# Editing a minibinder against Sentan

Target, Sentan: MCGCRASVPSTKHYSVNPAPTTRSPPAAAGMPKRIPIAKQLASIKALEKGSDLEKAFATAALVYNNSADPEGKLSKAETKSLLQTQFSRFIQGQENKPKYQEMISALDEEPEKKIDFEDFMISLVSLALLSDLLQEIKNVKSTK

Starting binder: GGSSEAEIAEIDRKIRITESELADAYAALDRNEARVEAAEDPDRALSEEEQADVQSAMYSIAMLSILLYFLRREKRRRQ

Predicted complex (target, then binder):
Amino acid sequence: MCGCRASVPSTKHYSVNPAPTTRSPPAAAGMPKRIPIAKQLASIKALEKGSDLEKAFATAALVYNNSADPEGKLSKAETKSLLQTQFSRFIQGQENKPKYQEMISALDEEPEKKIDFEDFMISLVSLALLSDLLQEIKNVKSTK
Amino acid sequence: GGSSEAEIAEIDRKIRITESELADAYAALDRNEARVEAAEDPDRALSEEEQADVQSAMYSIAMLSILLYFLRREKRRRQ
């Protein structure tokens, strides 16, 4: 008899409260410091057949949540660190370029200010667009 | 450059390389998933080195998926 969990749904926690987006359970609200590794792996595998952006968003969300605070936010300093340590292949060759330096400077302004996942993704995509990997795409020409 | 045929072929080559790297990253996750599933304690199933490999593969998937999106978008733009 013991060992019953709150599987009985007296879950009035969800008063139909219209601010579900501010308390979105799938988002970062109230998440623990780290998602268990088994769940991380299952989530990524489930999206292996997804579109490019579905994979990119889902995987970026997992790495973001590994670093986010309990309210699902990162500071600008933490965002900078995550981009520089975990997406360093986008940074290779860019360290002295003005657009990269401008992006990093924007993150250095108010470094303790918190950003959300959407702003993090904008930063990540901006970094990718500046990278040598994507510059090679833009510069593809006939070699003859 | 005027002709887009050779340029599209080069973009396709980059797409295939990126797809191969993405498949390698998924294969790395699959190997570690099997180890986690077999473990008595999933939270301790992976060594520090294996955990770093999983994190590296996850970052690669995110990065390569972004790159692949832009490669395919650029291919469409030139068609």

All structures below, and all gains, losses and ties in binding, were computed rather than measured.

## Trial 1: N32D, Y59M, L71P

In the starting binder, the first parent, N32 grazed target L41, Y59 lay against target V63, L82, Q86 and F87, and L71 touched target I137. Versus the parent, the variant was predicted to bind far worse and was dropped. M59 kept the tyrosine's partners and D32 stayed marginal, while P71 only brushed target L133 and I137. Proline probably disturbed the second helix, though its effect was not isolated.

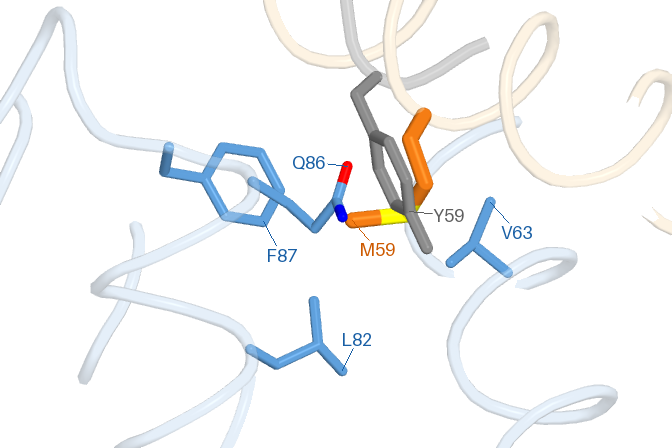
Y59M, with the old side chain gray, the new one orange, and target V63, L82, Q86 and F87 blue. Dashes in these pictures mark polar contacts in a single prediction; the discussion ignores those that don't recur across predictions.

## Trial 2: L46F, L67W, L71R

Binder L46, in a loop, grazed target I37; L67 and L71, on the second helix, touched target L133 and I137 respectively. The computed outcome was strongly negative for binding, and the parent stayed. No reliable pose emerged. Bulk and charge may have suited this hydrophobic patch poorly.

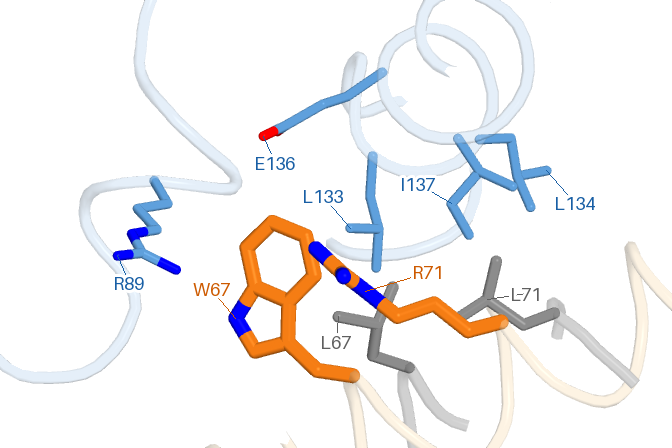
L67W and L71R with target L133, L134 and I137.

## Trial 3: F70Y

Binder F70 rested on target L129 and L134. F70Y was modelled as affinity-neutral and was not kept. Tyrosine retained both partners, suggesting that its hydroxyl was tolerated but added little.

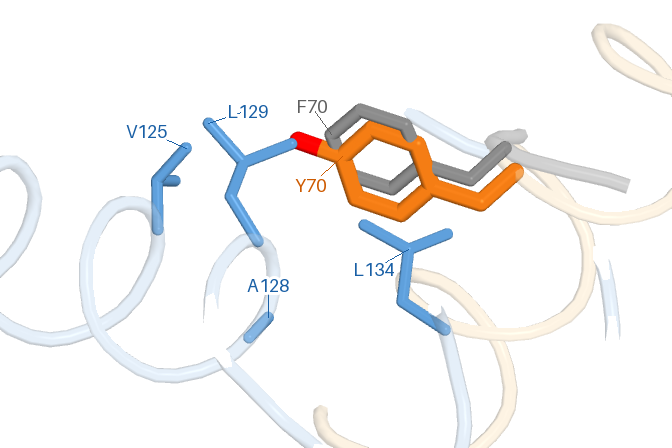
F70Y with target V125, A128, L129 and L134.

## Trial 4: E10A, K14L, E21Y

On the binder's first helix, E10 touched target V140, K14 formed a salt bridge with target E136, and E21 skimmed target R89. The variant was predicted to be the stronger binder and became the parent. A10 still touched V140, L14 lay against E136, and Y21 remained at the fringe of R89. Elsewhere, binder M63 gained target L127 and A128, and binder I66 gained target M121. Shedding charges may have favored closer hydrophobic packing, but no single edit could be credited.

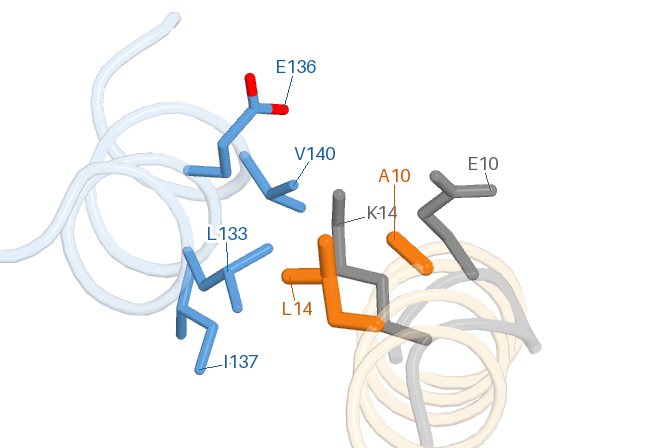
K14L and E10A with target L133, E136, I137 and V140.

## Trial 5: M58F

M58, on the binder's second helix, contacted target I44, L62 and V63. Versus the parent, M58F was predicted to bind better, and it was carried forward. The ring kept those partners and added target Q40, L41 and T59. A broad, rigid side chain probably filled this largely hydrophobic pocket more completely.

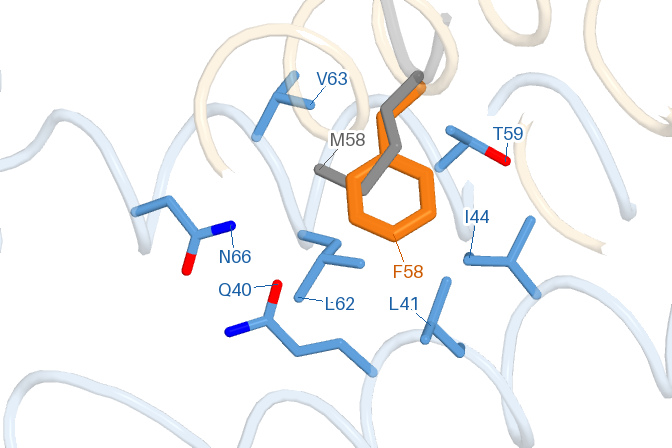
M58F with target Q40, L41, I44, T59, L62 and V63.

## Trial 6: F58R

Binder F58 occupied the pocket around target L41, I44, L62 and V63. F58R was computed to be strongly negative for binding and was discarded. The variant could not be placed with confidence, plausibly because burying a charge among nonpolar side chains is costly.

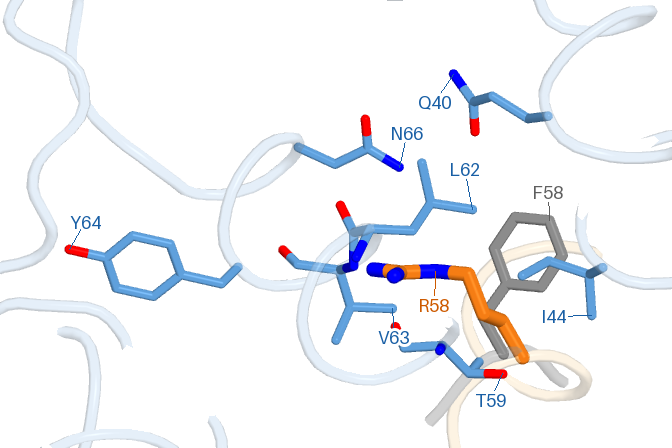
F58R laid onto the parent's pose, with target Q40, I44, T59, L62 and V63.

## Trial 7: L14G, F58L, M63L

In this parent, L14 touched target I137, F58 filled its pocket, and M63 contacted target F87, F90, L124, L127 and A128. Together the edits reduced predicted affinity, so the parent stayed. L58 reached only target I44 and T59, L63 lost target L124, and G14 merely grazed target L133. Poorer pocket filling and glycine's weak helix preference could both have contributed.

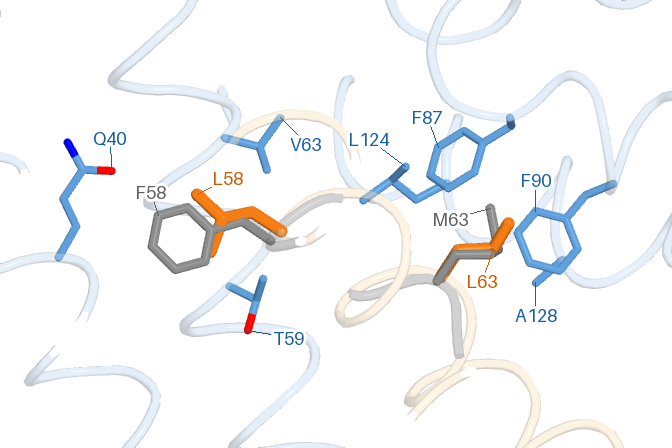
F58L and M63L with target T59, V63, F87, F90, L124 and A128.

## Trial 8: L22P, L46H, R72F

Binder L22 skimmed target K55, L46 touched target I37, and R72 formed a salt bridge with target D52. The variant was expected to be much the weaker binder and was dropped. With no trustworthy pose, the cause stayed uncertain. A proline within the first helix and removal of the charge facing D52 were both candidates.

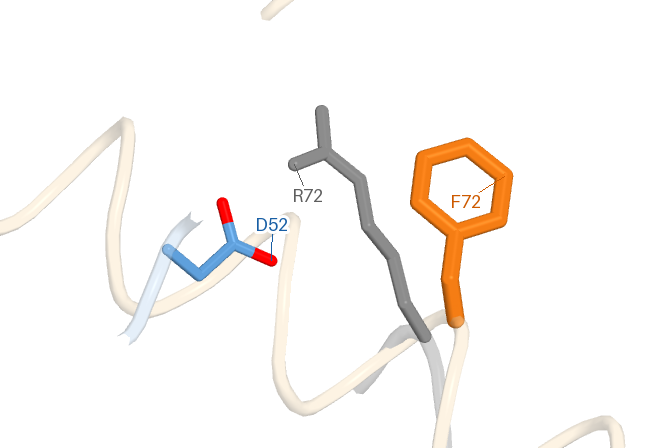
R72F laid onto the parent's pose, with target D52.

## Trial 9: E33Y

Binder E33 formed a salt bridge with target K45. Versus the parent, E33Y was predicted to bind about equally well and was not adopted. Tyrosine lay against target L41, A42 and K45, so added packing may have offset the lost charge pair.

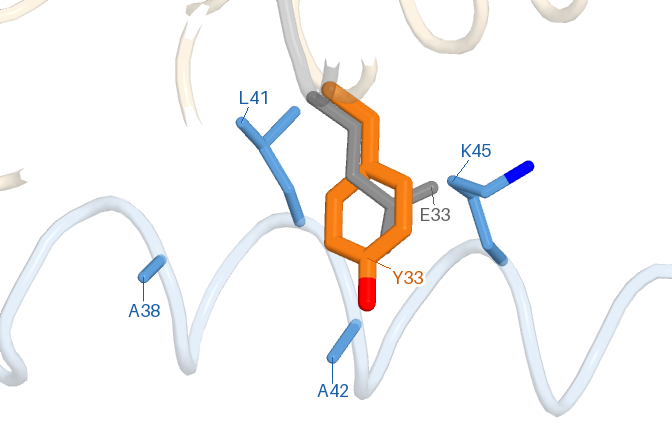
E33Y with target A38, L41, A42 and K45.

## Trial 10: I66W, L67T, L71W

Binder I66 contacted target M121, L124 and V125; L67 contacted target F90, A128 and L134; L71 touched target L134 and I137. The computed outcome was sharply negative for binding, leaving the parent in place. W66 met target L53 and V125, T67 reached only target L133, and W71 added L133. Binder M63 lost target L124 and L127. The tryptophans may have displaced the helix, while threonine offered less nonpolar surface.

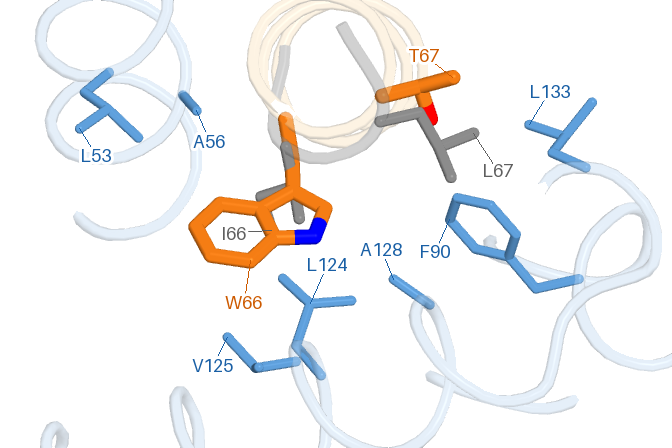
I66W and L67T with target L53, F90, L124, V125, A128 and L133.

## Trial 11: S65N

Binder S65 sat against target K55 and A56. S65N was modelled as affinity-reducing and was rejected. Asparagine kept both neighbours, but binder L29 lost target K45 and binder V54 lost target L41. The larger side chain perhaps shifted a close-fitting helix.

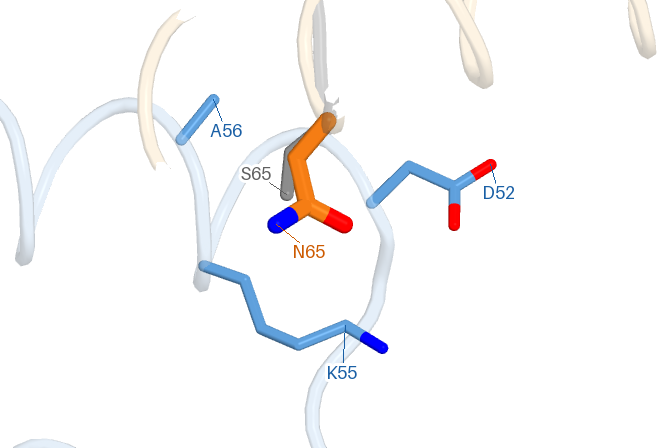
S65N with target D52, K55 and A56.

## Trial 12: L22V

Binder L22 made only glancing contact with target K55. L22V was predicted to be about as good a binder as the parent, which was retained. Valine had no consistent target partner, suggesting that this position contributed little directly.

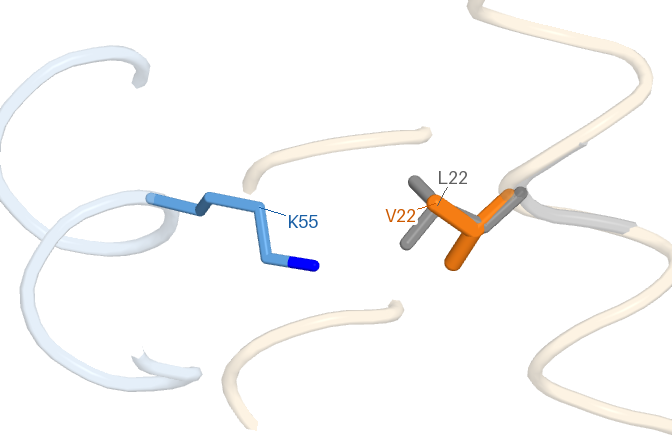
L22V with target K55.

## Trial 13: I61L

Binder I61 rested on target T59. Versus the parent, I61L was predicted to bind worse and was dropped. Leucine still touched T59, but binder L29 lost target I44 and K45, and binder A10 lost target V140. The local contact did not explain the decline; altered branching may have nudged the first helix.

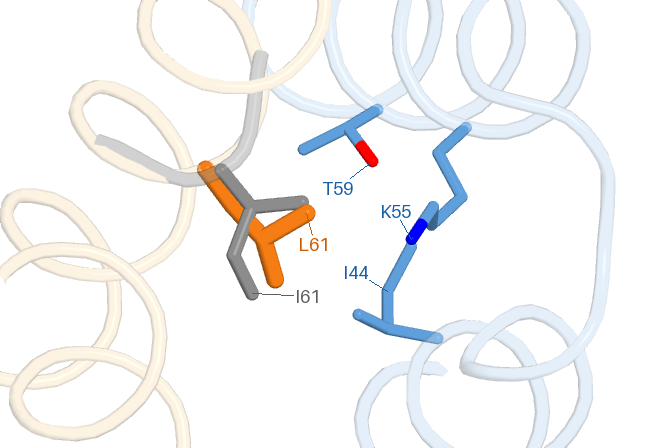
I61L with target I44, K55 and T59.

## Trial 14: E33L

Binder E33 still paired with target K45. The computed outcome of E33L was flat for binding, and the parent stayed. Leucine exchanged the salt bridge for contact with target L41. As with tyrosine, nonpolar packing seemed a roughly even trade.

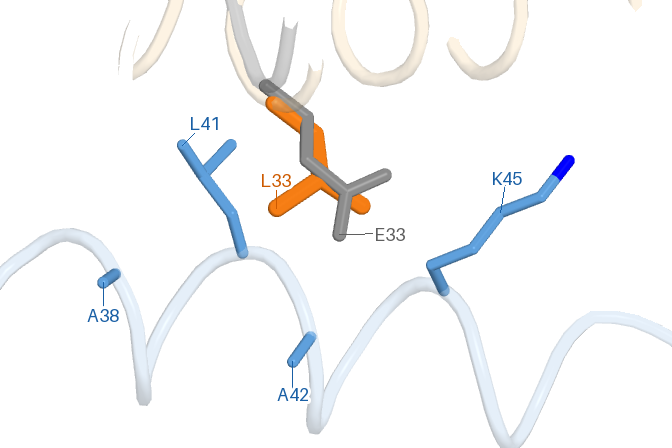
E33L with target A38, L41, A42 and K45.

## Trial 15: L68H

Binder L68 only brushed target D52. L68H was affinity-neutral in the model and was not kept. Histidine hydrogen-bonded to D52, as did the backbone of binder Y69, while binder R72 lost its packing there. The new bonds may only have repaid the cost of displacing water.

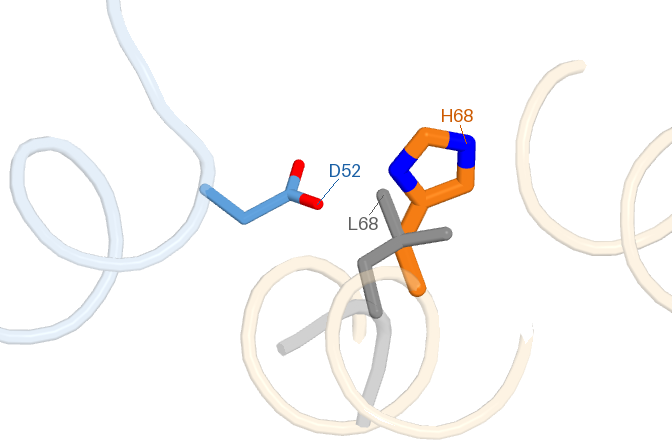
L68H with target D52.

## Trial 16: D30A, M63V, L71F

Binder D30 formed a salt bridge with target K45, M63 spanned target F87, F90, L124, L127 and A128, and L71 touched target L134 and I137. The variant was predicted to be the weaker binder and was discarded. A30 lost the bridge, V63 kept only F87 and F90, and F71 added target L133. The missing charge pair or valine's shorter reach could have been responsible.

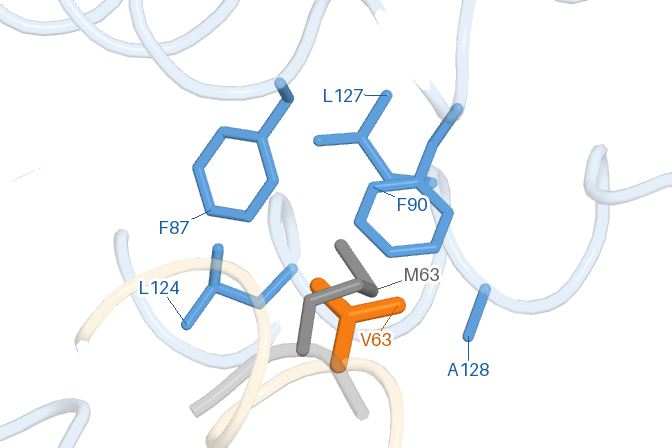
M63V with target F87, F90, L124, L127 and A128.

## Trial 17: L67I

Binder L67 lay against target F90, A128 and L134. Versus the parent, L67I was predicted to bind better and was kept. Isoleucine held A128 and L134 and exchanged F90 for target L133. Binder Y21 also reached L133, and binder L68 and Y69 settled against target D52. Branching nearer the backbone probably fitted this patch better while preserving its hydrophobic packing.

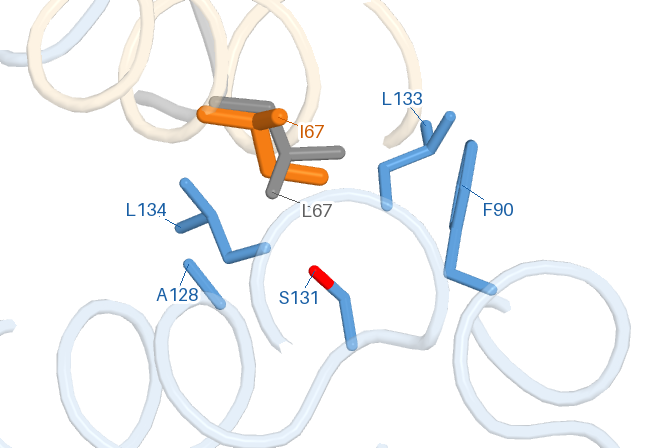
L67I with target F90, A128, S131, L133 and L134.

## Final design: E10A, K14L, E21Y, M58F, L67I

The best design came from trial 17. It had a confidently modelled interface and was predicted to bind far better than the start.

Final binder: GGSSEAEIAAIDRLIRITESYLADAYAALDRNEARVEAAEDPDRALSEEEQADVQSAFYSIAMLSIILYFLRREKRRRQ

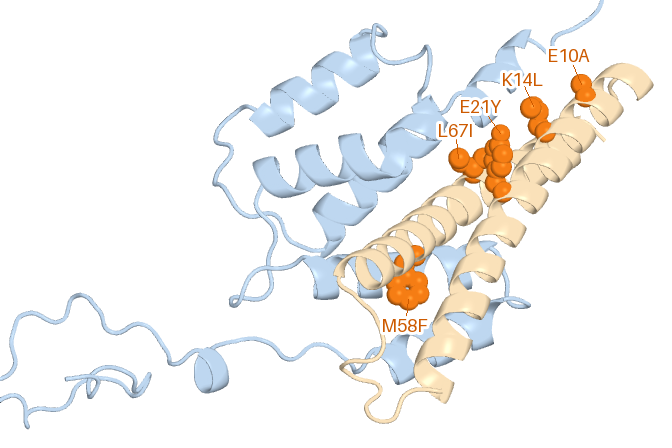
The final complex, with the target pale blue, the binder pale orange, and side chains that differ from the start as orange spheres.

The predictions favored a hydrophobic face on the binder's second helix as the core of the interface. The clearest preferences were phenylalanine at 58, in the pocket around target I44 and V63; isoleucine over leucine at 61 and 67; and a small serine over asparagine at 65. Binder Y59, the long M63, and the aliphatic I66 and L71 completed this face, though they were only edited in combinations.

Around that core, the favored binder carried A10, L14 and Y21 as a group and kept salt bridges from D30 to target K45 and from R72 to target D52. Binder positions 22, 33, 68 and 70 tolerated the alternatives tried without gain. The predictions disfavored arginine at 58 and, less certainly because the edits were combined, prolines within the helices, shorter side chains at 58 and 63, and tryptophans at 66, 67 and 71.